The target is a Peptidase M15A C-terminal domain-containing protein from Prevotellaceae.

Target sequence: MEQILQLNSETHLSSHFVLGEFTRSKYPEVYNIPSHQAIAHLKNLCRWLEVLRERAAQPIVINSGYRSPQLNKRVGGAPTSNHLTGCAADIRTSGMEQAITYAAILLAYARESQQEFDELLIEKNRYGAVWLHFAVRPSTPSASPGNASPSTPSPSSKNRHKVAFIQA

Starting nanobody, numbered sequentially along the chain: EVQLVESGGGLVQPGGSLRLSCAASGYTDSIIYMGWYRQAPGKGREFVAAILFGGIRFYADSVKGRFTISRDNSKNTVYLQMNSLRAEDTAVYYCAAITLLNLNYDYWGQGTQVTVSS

Backbone model:
């Protein structure tokens, strides 16, 4: 069944994720509708989130996904934020242990599938909330997305990506 | 720095068993992932099994039900129990680790040979 002609908050980006999970915000008055390219990035992001969901064996809650320039400014986001292009999601966690578990799952998947991502950040605010910021690379996904060849890691290969702990 | 040393490889008959060990040394408190990969002659390295910081374990479909990964945290050693071995399991088996302090770098052991005679 084709659903590519209908774009609303219930539009499926993947088996378990819908567009609205990535576009909702605390500021409903602020325009936050992603471009066609941003939706393509969100679909790529969801391929990673499906693996996370399956391996963590629990629902994955998105605190923040796509941010329009107006929304990004409202929330104090960086001008170069991966949220602006639909490449990033802030994933809710119950704390540092879950954040580390989620990070390990995504890192392992990158290795197994020989895919790169852009950012993996464990972040904490002044109230003690911990979340995982995950970002894929922008632009058109490669010809071998989630349907990859058998996992064949190289003994000497390195995945170059930004990983850090950030306390706000 | 983390160093990984594999052991327990050898020659075994089809249907037999082997237990591989991977001992981690150095700054091991930050290890969040330890896994096993294998590489047959002329082929790329493929994922076999992994165990995460929180105890979650994963297996490649080709080994699920036959191989079991486990960990002894007091020794920083990971084991791969390989049962019902087949000729196609013949490969060099590598241990790999990811640390929280250097998520951009994959640590690898030197490998241990497993040969299942046909």
């Amino acid at each position: 069944m084709e659903q590519i002609l209908q774009l609303n908050s219930e539009t499926h980006l993947s088996s378990h994720f819908v567009l609205g999970e990535f576009t909702r915000s605390k500021y409903p008055e602020v325009y936050n509708i992603p471009s066609h390219q941003a939706i393509a990035h969100l679909k790529n992001l969801c391929r990673w989130l499906e693996v996370l969901r399956e391996r963590a064996a629990q629902p994955i809650v998105i605190n923040s996904g796509y941010r329009s320039p107006q929304l990004n400014k409202r929330v104090g986001g960086a001008p170069t934020s991966n949220h602006l292009t639909g490449c990033a999601a802030d994933i809710r966690t119950s704390g540092m242990e879950q954040a580390i578990t989620y990070a390990a799952i995504l890192l392992a998947y990158a290795r197994e599938s020989q895919q790169e991502f852009d950012e993996l950040l464990i972040e904490k605010n002044r109230y003690g909330a911990v979340w995982l910021h995950f970002a894929v690379r922008p632009s058109t996904p490669s010809a071998s997305p989630g349907n990859a060849s058998p996992s064949t890691p190289s003994p000497s290969s390195k995945n170059r990506h930004k990983v850090a702990f950030i306390q706000a | 720095e983390v160093q990984l040393v594999e052991s327990g490889g050898g020659l075994v008959q089809p249907g037999g068993s082997l237990r591989l060990s991977c001992a981690a040394s150095g700054y091991t408190d930050s290890i969040i992932y330890m896994g096993w990969y294998r590489q047959a002659p002329g082929k790329g390295r493929e994922f076999v099994a992994a165990i995460l910081f929180g105890g979650i374990r994963f297996y490649a479909d080709s080994v699920k039900g036959r191989f079991t990964i486990s960990r002894d945290n007091s020794k920083n050693t990971v084991y791969l129990q390989m049962n019902s071995l087949r000729a196609e399991d013949t490969a060099v088996y590598y241990c790999a680790a990811i640390t929280l302090l250097n998520l951009n770098y994959d640590y690898w052991g030197q490998g241990t040979q497993v040969t299942v005679s046909s």

All structures and binding outcomes here are computed predictions, and none comes from an assay.

## Round 1: I56F and N104W

With I56F in CDR2 and N104W in CDR3, predicted affinity falls. In the parent sequence, Ile56 grazes the target's Arg55 and Thr101, while Asn104 brushes its Asn159, His161 and Lys162. Larger rings might crowd these spots, but the variant has no reliable pose in which to check.

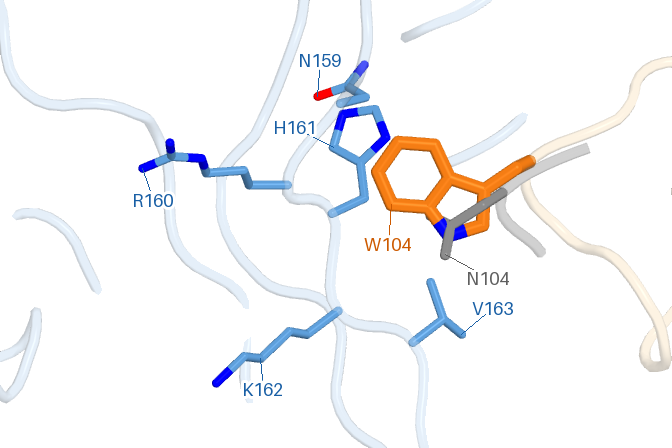
N104W near target residues Asn159 to Val163, with the old side chain gray, the new one orange and the target's residues blue. Dashes in these pictures mark polar contacts in a single prediction; the text follows the consensus of the predictions, so the two can differ.

## Round 2: I56V and I98L

Pairing I56V with I98L in CDR3 reduces predicted binding. Valine trims a marginal contact, and leucine reshapes a side chain that rests on the target's Leu107 and Arg111. Both mutations are conservative, yet the model cannot place this binder with confidence.

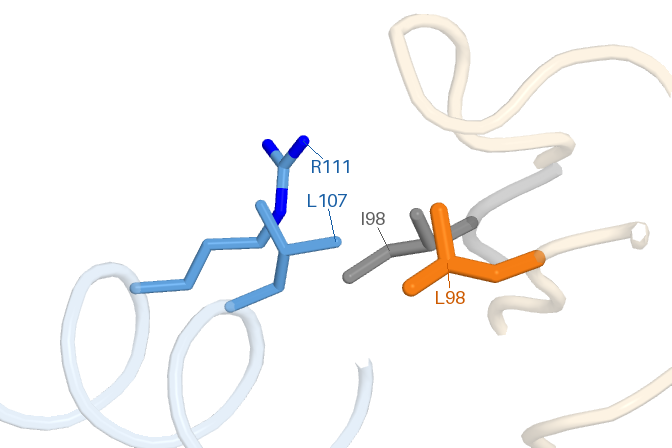
I98L beside the target's Leu107 and Arg111.

## Round 3: G54H and I98H

Together, G54H and I98H are predicted to be harmful. The binder's Gly54, in CDR2, has no stable contact to lose. Histidine at 98 is more polar than isoleucine and may suit the target's Leu107 poorly, though the pose is too uncertain to tell.

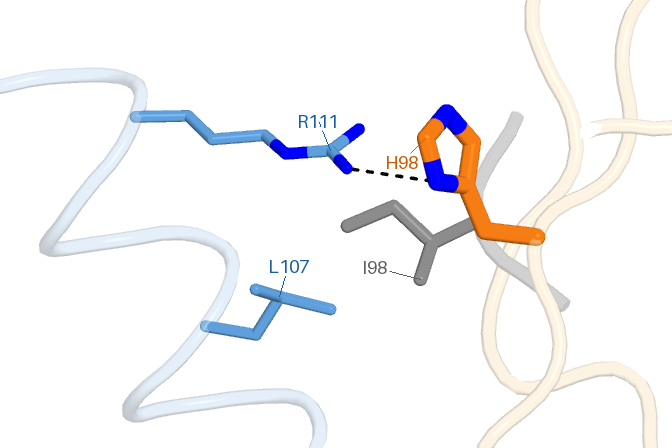
I98H with target residues Leu107 and Arg111.

## Round 4: I98Y and N104W

The combination of I98Y and N104W ranks worse. Again no dependable pose emerges. Leucine, histidine and tyrosine have now each replaced the binder's Ile98 in a weaker-ranked design, hinting that its compact, branched shape matters, although each came with another mutation.

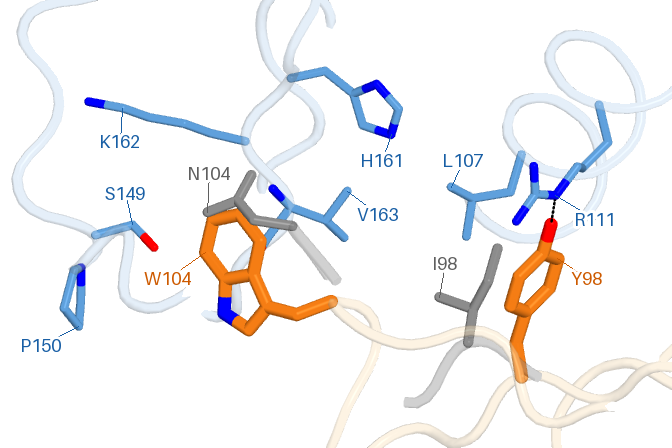
N104W and I98Y, with target residues including Leu107, Arg111, His161 and Lys162.

## Round 5: I32T and Y105T

Predicted affinity falls with I32T in CDR1 and Y105T in CDR3. The binder's Ile32 lies against the target's Ile100 and Ala104, while its Tyr105 only skims target Arg111. A threonine hydroxyl plausibly suits that nonpolar helix patch less well, but the variant's placement is unresolved.

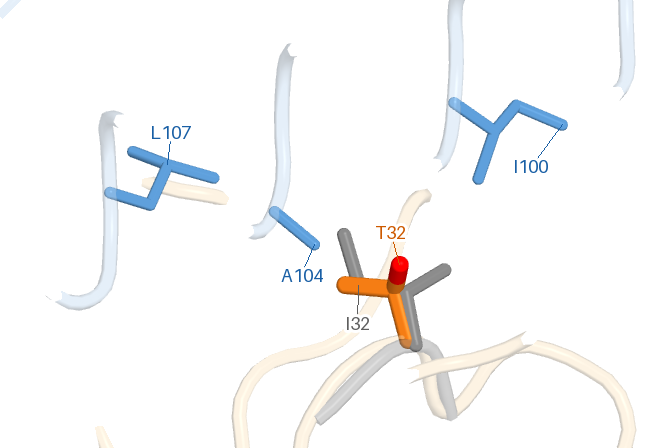
I32T laid onto the earlier design's pose, near the target's Ile100, Ala104 and Leu107.

## Round 6: A50Y and L103W

With A50Y in CDR2 and L103W in CDR3, predicted binding is greatly improved. Ala50 had no lasting contact, whereas Tyr50 hydrogen-bonds to the target's Arg55 and packs against its Ala108. Leu103 touched target Leu107 and Val163. The larger Trp103 keeps these, reaches the target's Ala103, Leu120 and Ile122, and makes a backbone hydrogen bond to Arg111.

The pose also shifts, letting framework Tyr37 hydrogen-bond to the backbone of target Glu112 and the binder's Leu100 meet target Ile100. Both new rings seem to fill unused space, though their contributions cannot be separated here. This variant becomes the parent sequence.

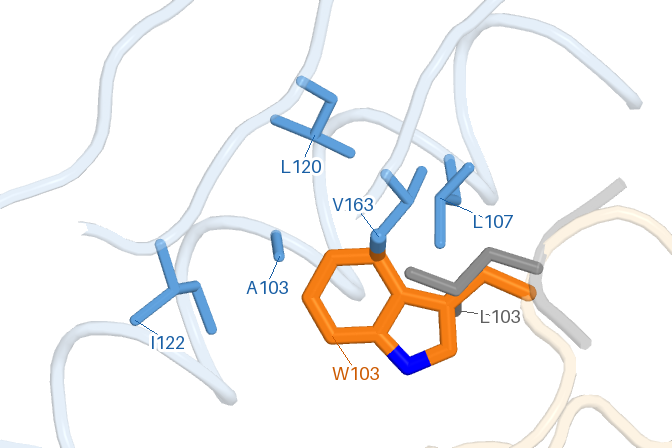
L103W among the target's Ala103, Leu107, Leu120, Ile122 and Val163.

## Round 7: D29G and R57T

Introducing D29G in CDR1 and R57T in CDR2 gives a design that ranks worse. Neither position holds a steady target contact before or after, yet the binder's Tyr37 loses its hydrogen bond and packing with target Glu112. The effect may be indirect, perhaps through loop conformation.

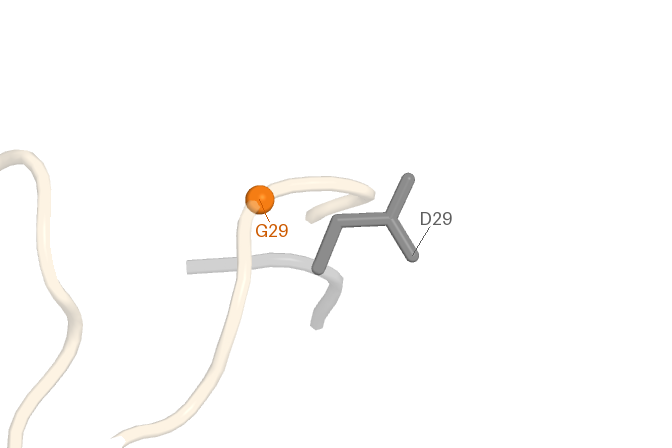
D29G, with the old binder laid onto the new pose and no target residue close enough to draw.

## Round 8: Y50R and L100M

Predicted affinity falls sharply when Y50R accompanies L100M. Arginine removes the binder's Tyr50 ring and could put a positive charge beside the target's Arg55. Methionine is more flexible than the CDR3 leucine that sat against target Ile100 and Phe165. Repulsion is an appealing explanation, but there is no trustworthy pose to support it.

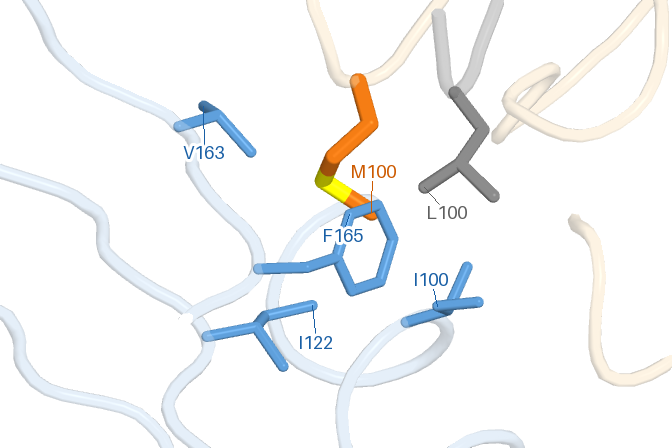
L100M near the target's Ile100, Ile122, Val163 and Phe165.

## Round 9: F58R and W103F

F58R in CDR2, combined with W103F, is predicted to be harmful. Phe58 lay against the target's Arg55. Arg58 keeps that contact and forms a salt bridge with target Glu112, but brings like charges together. The smaller Phe103 touches target Leu107, His161 and Val163 without reaching Ala103, Leu120 or Ile122. The binder's Tyr37 also lets go of Glu112, so the new salt bridge apparently does not cover the losses.

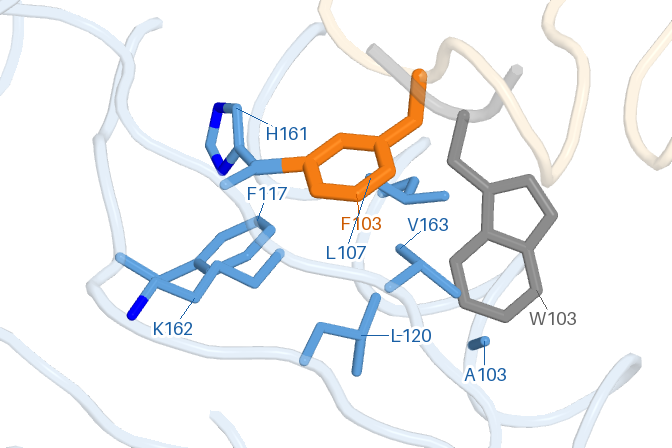
W103F with target residues including Leu107, Leu120, His161 and Val163.

## Round 10: F58Y and N104Y

F58Y and N104Y together improve predicted binding. Tyr58 packs on the target's Arg55 much as phenylalanine did. Tyr104 trades the asparagine's hydrogen bond to target His161 for glancing contacts with His161 and Arg111, and the binder's Tyr37 no longer packs on target Glu112. These contacts do not explain the gain. Both mutations pass into the parent sequence.

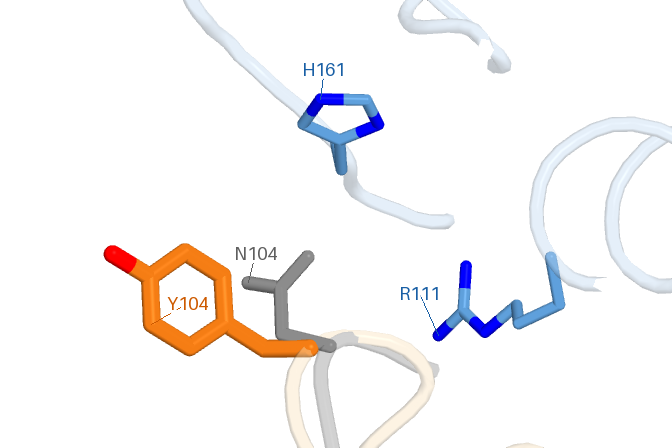
N104Y beside the target's Arg111 and His161.

## Round 11: F53Y and D106Y

The variant carrying F53Y in CDR2 and D106Y in CDR3 ranks far worse. Phe53 packed on the target's Glu97, and Tyr53 adds a hydrogen bond to it and a contact with Ile100. Tyr106 still lies against target Arg111 but cannot make the aspartate's salt bridge, a likely cost. Elsewhere, the binder's Trp103 and Tyr104 gain contacts, while its Ile32, Phe47 and Tyr50 lose packing, so the damage may be distributed.

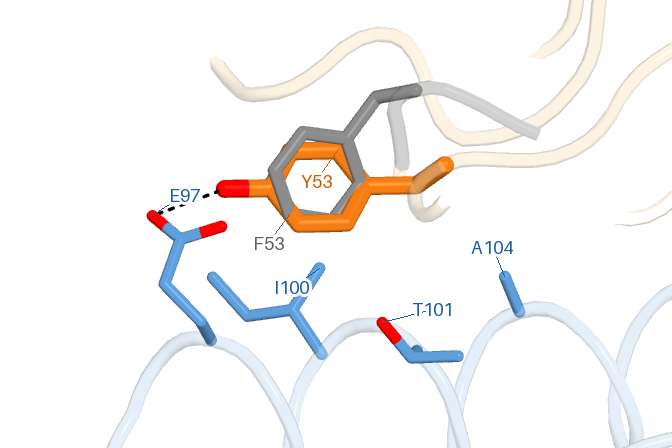
F53Y near the target's Glu97, Ile100, Thr101 and Ala104.

## Round 12: Y50A and Y58N

Y50A with Y58N greatly reduces predicted binding. Ala50 gives up the hydrogen bond to target Arg55 and the packing on Ala108, and merely grazes Glu112. Asn58 hydrogen-bonds to Glu112 instead of resting on Arg55. The pose shifts and CDR3 finds other contacts, with Trp103 leaving the target's Ala103, Leu107 and Ile122. The aromatic rings around Arg55 may therefore help position the whole binder.

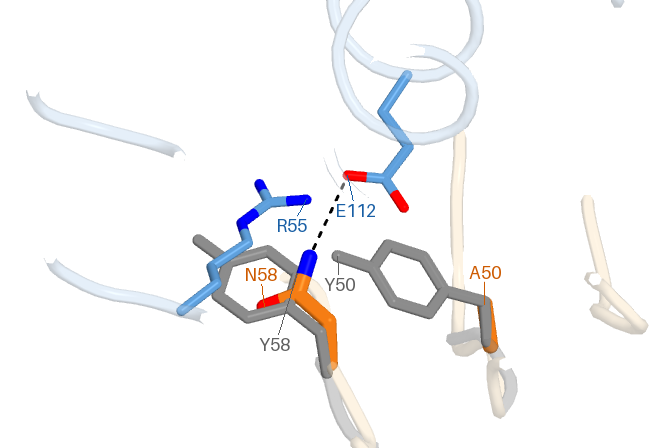
Y50A and Y58N near the target's Arg55 and Glu112, with the old binder laid onto the new pose.

## Round 13: Y58N and W103L

Predicted affinity falls steeply with Y58N and W103L. Asn58 again exchanges packing on target Arg55 for a hydrogen bond to Glu112. Leu103 touches only the target's His161 and Val163, giving up tryptophan's wider reach. The binder's Ile56 gains packing on target Ile105, but its Asp106 loses packing on Arg111. Y58N is shared with the previous round, which casts suspicion on it without isolating it.

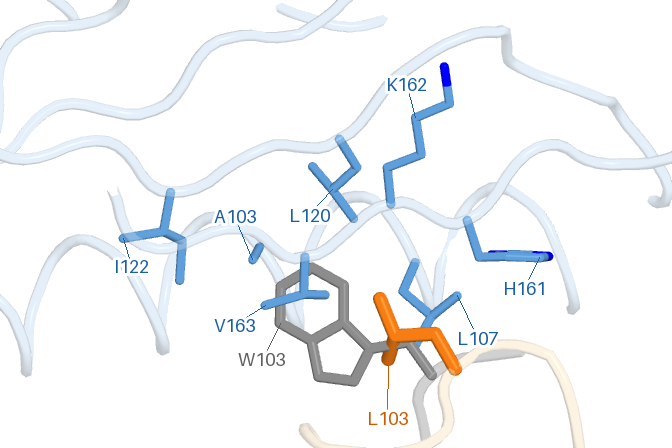
W103L with target residues including Leu107, Ile122, His161 and Val163.

## Round 14: G54V and Y58F

G54V together with Y58F is predicted to be helpful. Where glycine had no steady contact, Val54 packs against the target's Glu97 and Thr101. Phe58 stays on target Arg55, so the tyrosine hydroxyl looks dispensable. The valine's added packing is the more visible change, though it is not tested alone. This design takes over as the parent sequence.

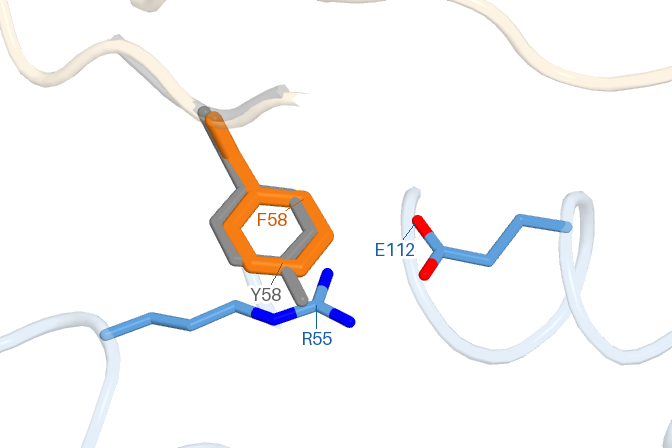
Y58F beside the target's Arg55 and Glu112.

## Round 15: W103L and Y104N

Restoring the starting residues through W103L and Y104N leaves predicted binding essentially unchanged. In this parent sequence, Trp103 sits against the target's Leu107, His161, Lys162 and Val163 and hydrogen-bonds to the His161 backbone, while Tyr104 packs on His161 and Lys162. Leu103 keeps Leu107 and Val163, and Asn104 also touches Val163.

The larger rings thus seem unnecessary in this background. That suggests, indirectly, that Tyr50 and Val54 carry much of the gain and that Asn58 was the main liability in round 13. The parent sequence is retained.

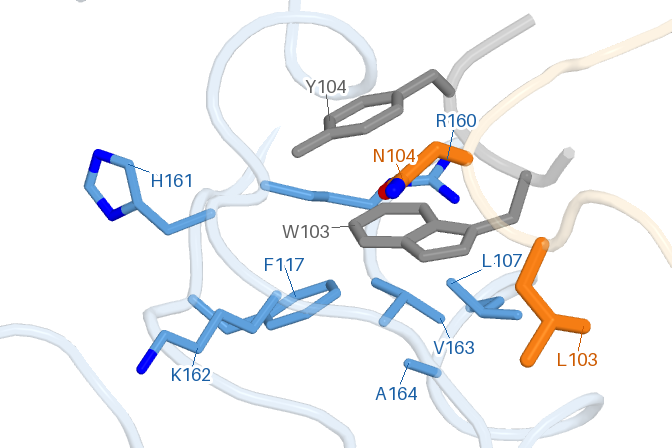
W103L and Y104N, with target residues including Leu107, His161, Lys162 and Val163.

## What the predictions favor

The best design, from round 14, carries A50Y, G54V, L103W and N104Y. It ranks far better than the start and has a confidently predicted interface.

Final sequence: EVQLVESGGGLVQPGGSLRLSCAASGYTDSIIYMGWYRQAPGKGREFVAYILFVGIRFYADSVKGRFTISRDNSKNTVYLQMNSLRAEDTAVYYCAAITLLNWYYDYWGQGTQVTVSS

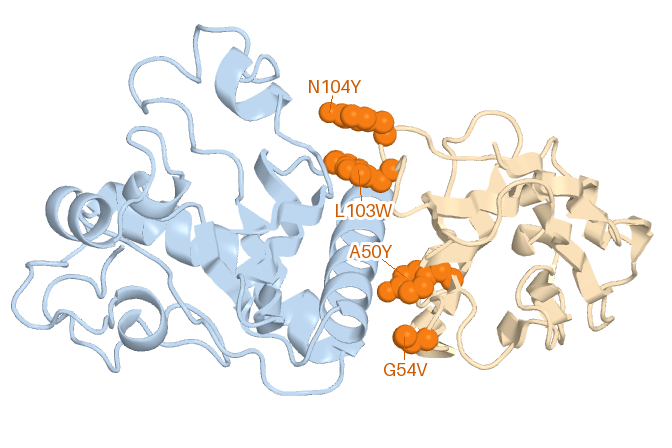
The final complex, with the target pale blue, the binder pale orange and side chains that differ from the start as orange spheres.

The predictions favor nonpolar cover for the target helix running from Glu97 to Ala108, supplied by the binder's Ile32, Tyr33, Leu52, Phe53, Val54, Ile98 and Leu100. Around target Arg55 they favor neutral aromatics: a hydrogen-bonding tyrosine at binder position 50, and phenylalanine or tyrosine at 58. An aspartate at 106 pairs with target Arg111, while framework Tyr37 and Phe47 hold target Glu112. Position 103 suits a hydrophobic side chain against target Leu107 and Val163, and Leu103 with Asn104 ultimately ranks about as well as Trp103 with Tyr104.

The changes to avoid, all judged from paired mutations, are arginine or small side chains at binder positions 50 and 58, loss of the charge at 106, a polar residue at 32 and replacement of Ile98. Against this target, a new hydrogen bond or salt bridge does not ensure better predicted binding when existing packing is lost.